# Designing a minibinder for NusB

How can a small helical protein complement a surface where aromatic rings, charged side chains and exposed backbone lie side by side? Rings favor nonpolar cover, while polar groups need new partners when they lose contact with water. That was the problem posed by a largely helical site on the transcription antitermination protein NusB from a Rhodospirillaceae bacterium.

Target sequence: MTNNRRQRQLARLAAVQALFQLEANGQTAASVIHEFKEFRLNQATREQEVTSVDRALFSQIVASVDREIRELDTKIEGVLVGGWTILRLDPTSRALLRAACFELKGSSVPARVIIKEYVDIAGGFGGKEETAFVNAALDTLARKIRQEEMSKRAEEGG

Starting binder, 85 residues: SKLEEAEEALKKAEEAFDKLEKNPSRENFKEFYKRLNELEDALEEASDEADDDDDDDDDKEIIREMRRQMMKYIALAGTYYQIIQ

This is the structural model for those sequences.
């Protein structure tokens, strides 16, 4: 794994944690971003090894999700079964889907990479059923948001 | 084992949170976040070790439970951040 990919992976995890936190306790996005930048993003290891978090990606995800939350929730609810609102989801899954939906909408990163990264995060918190749910939801979101890219993927046979 | 190290890191984070809860101060807050960051590193290492050992689904579930507990502490920490500013 390249250093840049590691830094982006850590940024996505931190963003999910920050989005969960601000929803749980009512902090503003600016406040939680400042808190994370001060205390969470420079994770010195026990051996003084510094694994840098991609701070720009972290801030972009948290601030953009907060700013665009109504649009993102509408898109996510469009792929939930049974007419579920997003508020019926587990709070960690909700934060995760919001972050992933933003990246699918606004990033040049391939959809399959975005899905893989967020499914990996989901697997760290939830069991097999929760991870499978996240994977299915993100695949459906990607098919709606990234229609051109997903059509080419199917034609090439993966 | 890396799982045992992660369990120890969680205990230390819980002890630091207890101190923060009893005495909300910037020093106790910094200590708590230090322990949270160490816990996150330890959980990642435990996950890597469990993935290398293909037959350890029980360890993976223990790691997931610790991560869920860590998320609850993260949310609680933000409450104290607002107090000590």
């Amino acid at each position: 794994m390249t250093n840049n990919r590691r830094q982006r992976q850590l940024a996505r995890l931190a963003a999910v944690q920050a989005l969960f936190q601000l929803e749980a306790n009512g902090q503003t996005a600016a406040s939680v971003i400042h808190e994370f930048k001060e205390f969470r993003l420079n994770q010195a290891t026990r051996e003084q090894e510094v694994t840098s978090v991609d701070r720009a990606l972290f801030s972009q995800i948290v601030a953009s999700v907060d700013r665009e939350i109504r649009e993102l929730d509408t898109k996510i609810e469009g792929v939930l079964v049974g007419g579920w609102t997003i508020l019926r989801l587990d709070p960690t899954s909700r934060a995760l889907l919001r972050a992933a939906c933003f990246e699918l909408k606004g990033s040049s990163v391939p959809a399959r990479v975005i899905i893989k990264e967020y499914v990996d995060i989901a697997g760290g918190f939830g069991g097999k059923e929760e991870t499978a749910f996240v994977n299915a939801a993100l695949d459906t979101l990607a098919r709606k948001i990234r229609q051109e890219e997903m059509s080419k993927r199917a034609e090439e046979g993966g | 084992s890396k799982l045992e190290e992660a369990e120890e890191a969680l205990k230390k984070a819980e002890e630091a949170f207890d101190k923060l809860e009893k005495n909300p101060s910037r020093e106790n807050f910094k200590e708590f976040y230090k322990r949270l960051n160490e816990l996150e590193d330890a959980l990642e290492e435990a996950s890597d070790e469990a993935d290398d050992d293909d037959d350890d689904d029980d360890d993976k579930e223990i790691i997931r439970e610790m991560r869920r507990q860590m998320m609850k502490y993260i949310a609680l920490a933000g409450t104290y951040y607002q107090i000590i500013q």

In the starting design, binder helix 2 lay against NusB E35, F39 and R40, while helix 3 ran from the region around NusB F125 past F20 to H34. Each variant was made from the best design so far. All structures and binding effects here came from computation, not experiment. Below, target residues are marked as NusB's, and all others belong to the binder.

1. The variant with R26→K in helix 2 and R68→F and G78→A in helix 3 was predicted to bind far worse than the start. R26 had formed a salt bridge with NusB E38, R68 had hydrogen-bonded to the backbone of NusB F125, and G78 had grazed NusB Q21, N25, Q27 and E35. The variant could not be placed reliably on the target. Lost polar bonds or crowding at position 78 may have contributed, but no single change could be blamed.

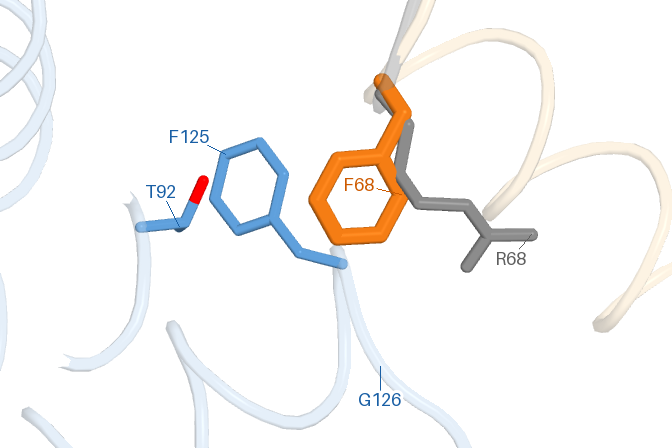
R68→F near NusB T92, F125 and G126, with the variant laid onto the earlier design's pose and the old side chain in gray, the new in orange and target residues in blue. Only one of the repeated predictions is pictured each time, with dashes for its possible hydrogen bonds; the text counts only contacts that most of the models share.

2. Predicted affinity improved with F17→Y in helix 1, E40→Q in helix 2 and M71→F in helix 3. Like the methionine, F71 rested against NusB Q17, F20 and F125, but it also reached NusB V16 and T92, suggesting that the ring filled this largely nonpolar patch better. Q40 kept a hydrogen bond to NusB Q17, lost one to NusB Q43, and replaced the salt bridge to NusB R40 with a hydrogen bond. Position 17 had no lasting target contact either way. All three changes were carried forward, their separate contributions unknown.

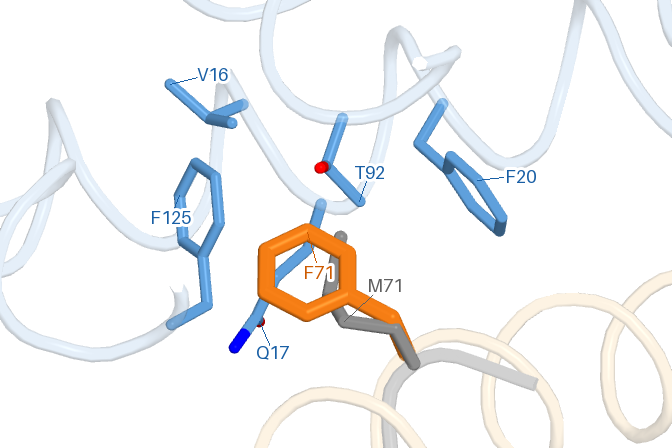
M71→F among NusB V16, Q17, F20, T92 and F125.

3. Introducing R67→V in helix 3 gave tighter predicted binding. The arginine had touched NusB G124 and hydrogen-bonded to its backbone. Valine gave up that bond but nestled against both NusB G124 and F125, while R64 gained contact with NusB G127. A compact, branched side chain may have fitted here with less loss of freedom than a long, flexible one. The change was kept.

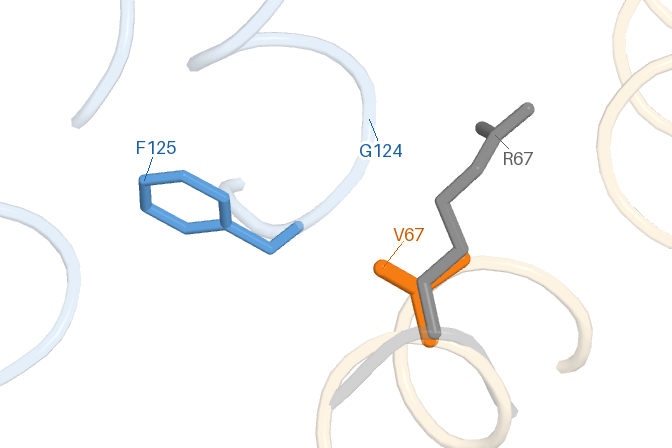
R67→V beside NusB G124 and F125.

4. Against the best design so far, S47→A in helix 2 with D57→E and Q82→K in helix 3 came out worse in the prediction. Positions 47 and 57 had no persistent target contact before or after. Q82 had leaned on NusB Q27, and lysine did not maintain that contact. This was a plausible cost, although the other changes could have affected the binder's own helices.

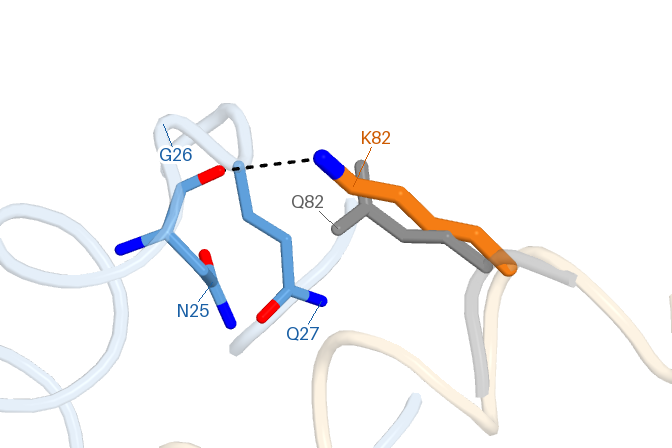
Q82→K near NusB N25, G26 and Q27.

5. Computed affinity diminished with D41→F in helix 2. The aspartate had no regular partner, whereas the ring lay against NusB R46, and Q40 gained contact with NusB L13. Elsewhere, however, R64 lost its hydrogen bonds to the backbone of NusB G123 and G126, and V67 lost touch with NusB G124. Accommodating the ring seemed to cost more across the interface than it earned locally.

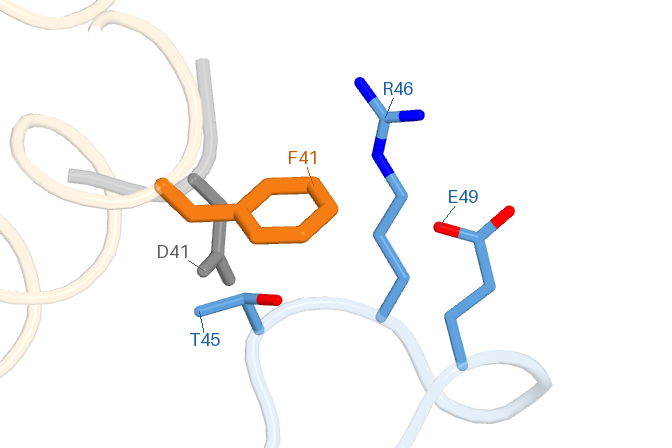
D41→F near NusB T45, R46 and E49.

6. With Y33→E in helix 2 and A75→S in helix 3, the modelled binding loosened. Y33 had hydrogen-bonded to NusB E35 and lain across NusB E35, F39 and R40. Glutamate formed a salt bridge with NusB R40 but also brought its negative charge close to NusB E35, so repulsion may have offset the attraction. S75 lacked alanine's backbone hydrogen bond to NusB N25, and the bonds from Q40 to NusB R40 and from R64 to NusB G123 also disappeared. Either change could have been responsible.

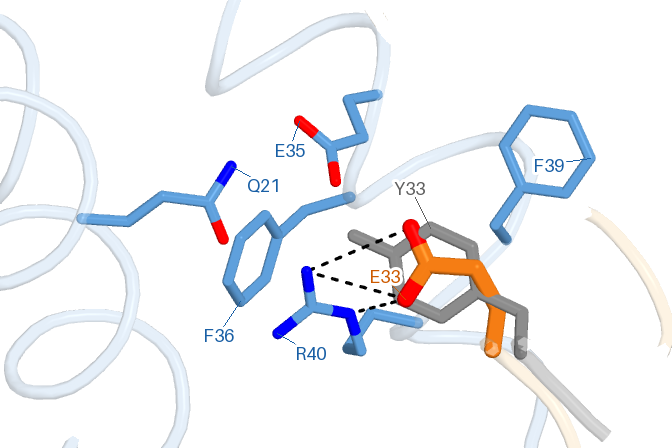
Y33→E among NusB Q21, E35, F36, F39 and R40.

7. Q40→S in helix 2 was predicted to be about equivalent to the best design so far. Glutamine had hydrogen-bonded to NusB Q17 and R40, while the shorter serine only brushed NusB R40. Those bonds apparently brought little net benefit, as can happen when water is an equally good partner. Q40 stayed.

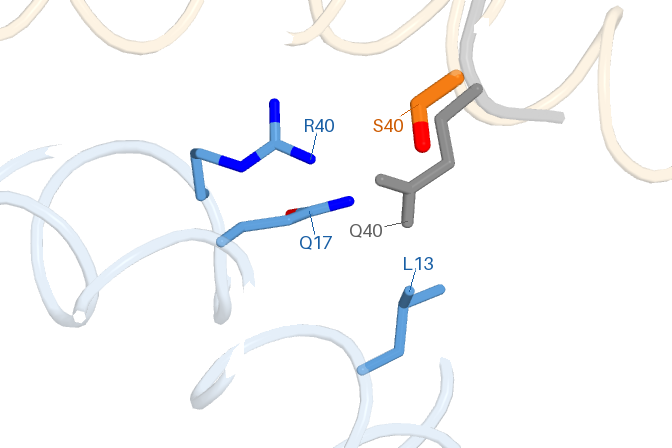
Q40→S near NusB L13, Q17 and R40.

8. Predicted affinity fell sharply with K34→F and D41→S in helix 2 and F71→R in helix 3. No dependable bound arrangement emerged. K34 and D41 had lacked stable target contacts, but F71 had sat among NusB V16, Q17, F20, T92 and F125. Burying a charge in that patch would be costly, making F71→R the likeliest cause, though it was not tested alone.

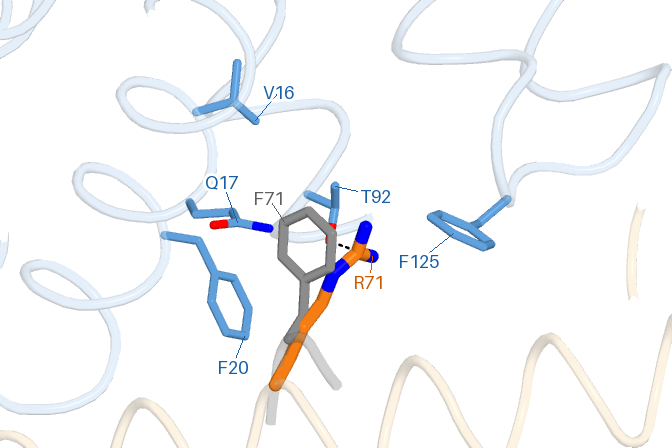
F71→R with NusB V16, Q17, F20, T92 and F125.

9. Introducing E45→G in helix 2 and G78→Y in helix 3 gave far looser predicted binding. Position 45 held no consistent target contact in either design. Tyrosine pressed against NusB N25 and Q27, where glycine had hardly touched. Despite some new contacts elsewhere, E44 lost its salt bridge to NusB R6, and R64 lost its hold on NusB G123 and F125. The bulky ring may have displaced the binder, and the new glycine may have destabilized helix 2.

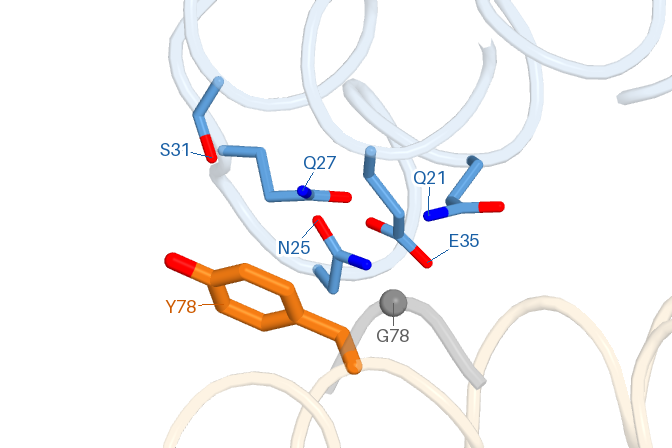
G78→Y near NusB Q21, N25, Q27, S31 and E35.

10. Compared with the best design so far, V67→L, I74→T and A75→R, all in helix 3, were computed to bind far worse. Leucine kept valine's partners. I74 had contacted NusB Q17, Q21 and R40, whereas threonine touched NusB F36 and hydrogen-bonded to NusB R40. R75 lay against NusB F20 and A24 but lost the backbone hydrogen bond to NusB N25. Less nonpolar bulk at 74 or crowding at 75 might have mattered, but the contacts did not clearly explain so large a drop.

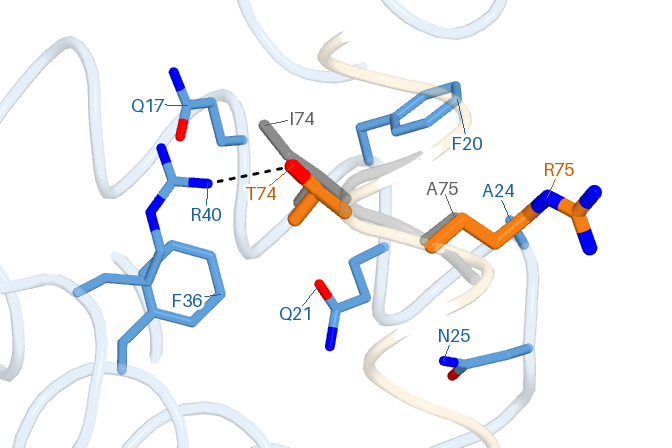
I74→T and A75→R among NusB Q17, F20, Q21, A24, N25, F36 and R40.

11. Modelled affinity rose with L36→I in helix 2 and I74→M in helix 3. Position 36 only skimmed NusB R40 in both forms. Methionine retained contact with NusB Q17 and R40 and exchanged NusB Q21 for F36, perhaps because its flexible, unbranched chain could reach the ring. F29, K30 and A75 gained contacts with NusB E35, F39 and Q21, respectively. In return, N37 lost its hydrogen bond to the backbone of NusB F39, F71 left NusB F125, and Q82 left NusB Q27. Both changes were carried forward.

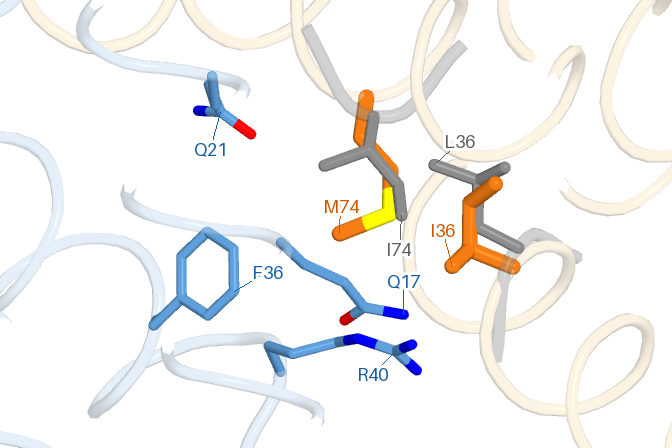
I74→M and L36→I near NusB Q17, Q21, F36 and R40.

12. When Q40→N was introduced in helix 2, predicted binding held steady. The shorter amide still hydrogen-bonded to NusB Q17 but no longer to NusB R40. N37 gained a bond to that arginine's backbone, while M74 lost contact with the same residue. As with serine, position 40 appeared tolerant of a smaller neutral, polar side chain. Glutamine was retained.

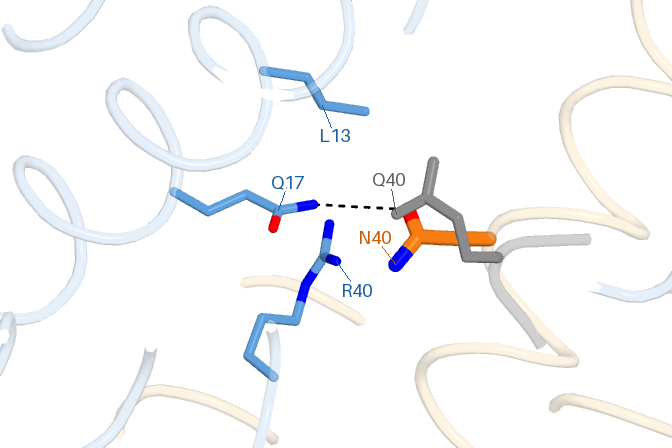
Q40→N near NusB L13, Q17 and R40.

13. E61→K with V67→T, both in helix 3, roughly matched the best design so far in predicted binding. Position 61 had no settled target partner either way. Threonine, similar in shape to valine, kept contact with NusB G124 and hydrogen-bonded to its backbone, but left NusB F125. Nearby, R68 gained a salt bridge to NusB D90 and R64 lost its bond to NusB G123. Gains and losses seemed to balance, and neither change was kept.

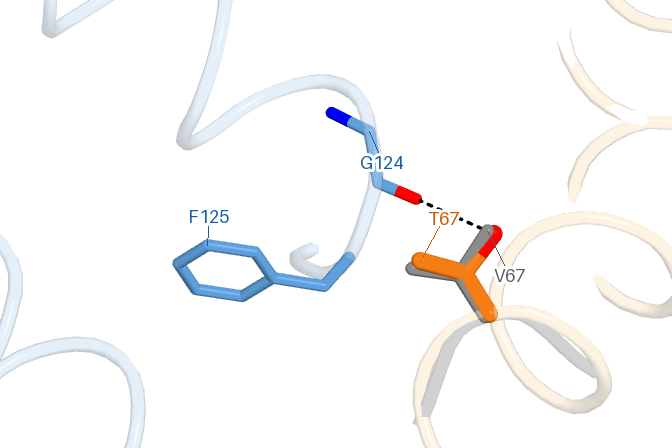
V67→T beside NusB G124 and F125.

14. Expected affinity declined with Y81→K in helix 3. Tyrosine had covered NusB H34, E35 and F39 and hydrogen-bonded to NusB E38. Lysine hydrogen-bonded to NusB H34 and still touched E35 of NusB, but lost the other partners. Even beside acidic residues, a broad ring with a hydroxyl appeared more useful than a positive charge.

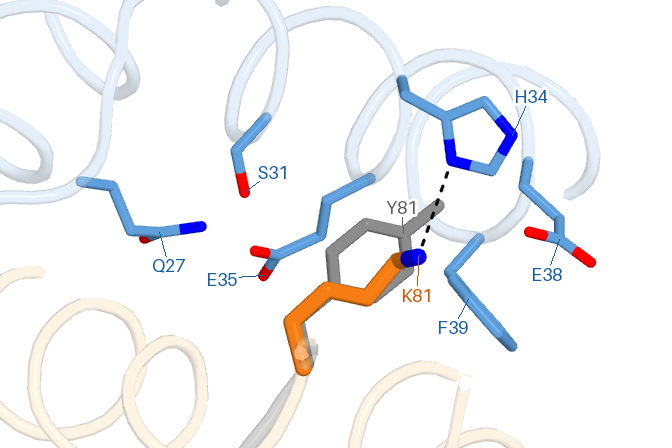
Y81→K near NusB H34, E35, E38 and F39.

15. Introducing D41→L in helix 2 left modelled binding about the same. Aspartate had made only glancing contact with NusB T45 and R46, and leucine found no lasting partner. A nonpolar side chain presumably offered little when it had nothing to bury itself against. D41 stayed.

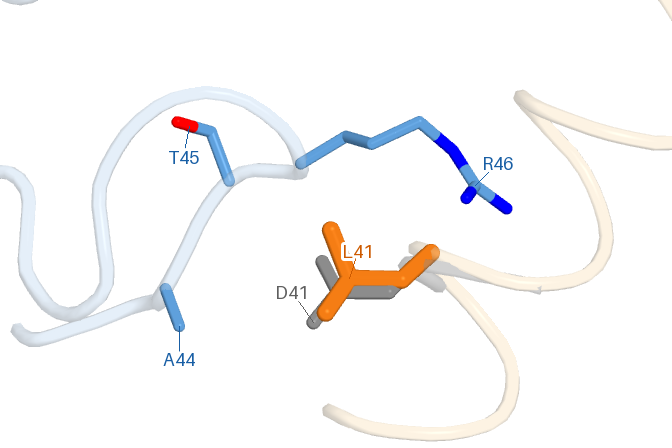
D41→L near NusB A44, T45 and R46.

16. Relative to the best design so far, R26→I and D41→E in helix 2 with Y81→I in helix 3 were predicted to bind worse. I26 could not replace the salt bridge to NusB E38. I81 still touched NusB E35 and F39 but lost NusB H34 and the hydrogen bond to NusB E38. E41 scarcely reached NusB T45, and I84 lost contact with NusB F39. Depriving NusB E38 of these partners was a plausible cause.

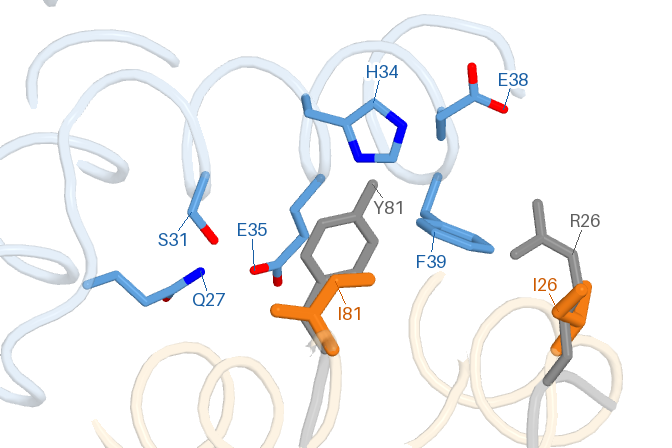
Y81→I and R26→I near NusB H34, E35, E38 and F39.

17. Computed affinity dropped with G78→S in helix 3. Where glycine had made only light contact, serine hydrogen-bonded to NusB Q21 and Q27, but neighboring T79 lost contact with NusB N25. The helix probably needed to approach closely here, leaving little room for even a small side chain. That reading also fitted the earlier alanine and tyrosine variants, although both carried other changes.

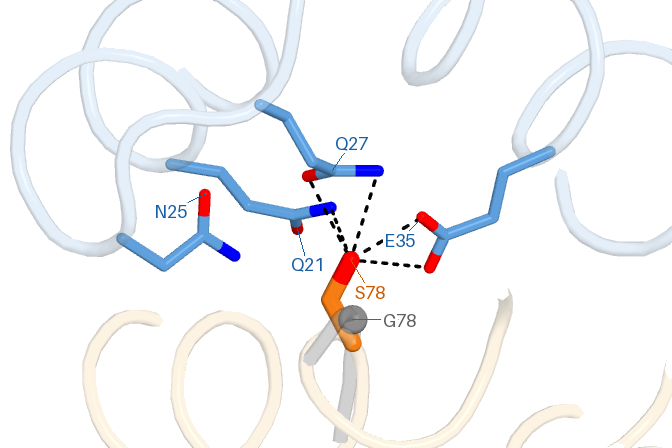
G78→S near NusB Q21, N25, Q27 and E35.

18. With D41→E alone in helix 2, predicted binding was essentially unchanged. Aspartate had sat at the fringe of NusB T45 and R46, and the longer glutamate approached the like charge of NusB E47 without evident cost. The change was not kept, but it suggested that the loss in variant 16 came from position 26, position 81 or both.

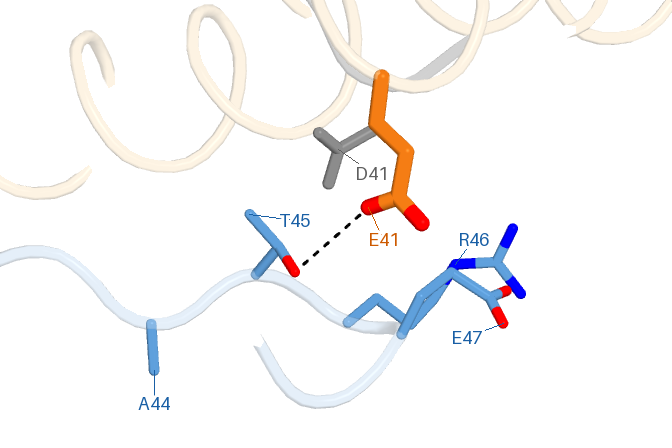
D41→E near NusB A44, T45, R46 and E47.

The best design overall was variant 11, carrying F17→Y, L36→I, E40→Q, R67→V, M71→F and I74→M. It was predicted to bind far better than the start, with a confidently modelled interface.

Final sequence: SKLEEAEEALKKAEEAYDKLEKNPSRENFKEFYKRINELQDALEEASDEADDDDDDDDDKEIIREMVRQMFKYMALAGTYYQIIQ

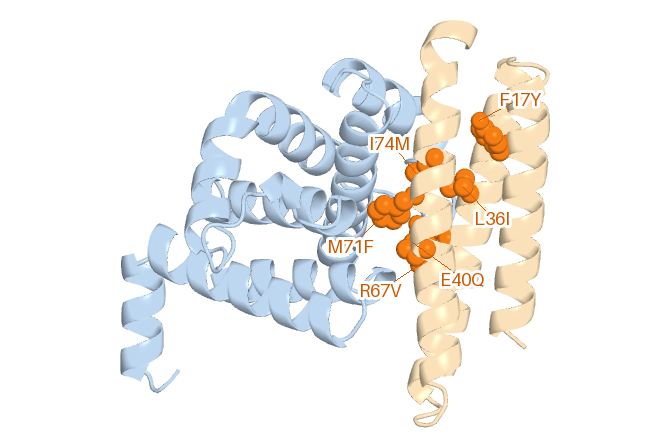
The whole final complex, with NusB in pale blue, the binder in pale orange and the side chains that differ from the start as orange spheres.

Along helix 3, the predictions favored nonpolar side chains matched to the available space. A short, branched residue at 67 suited NusB G124 and F125. Phenylalanine at 71 against NusB F20 and T92 and methionine at 74 against NusB F36 were also favored, though each arrived with other changes. The best design kept alanine at 75 and glycine at 78 for a close approach, with R64 and R68 bonding to the backbone around NusB F125.

Around NusB E35, E38 and F39, the predictions favored tyrosine at 81 and, on less direct evidence, tyrosine at 33 and arginine at 26. Position 40 accepted glutamine, asparagine or serine, and position 41 accepted aspartate, glutamate or leucine. The predictions argued against phenylalanine at 41, lysine at 81 and added bulk at 78, and variants with several changes cautioned against glutamate at 33 and arginine at 71 or 75.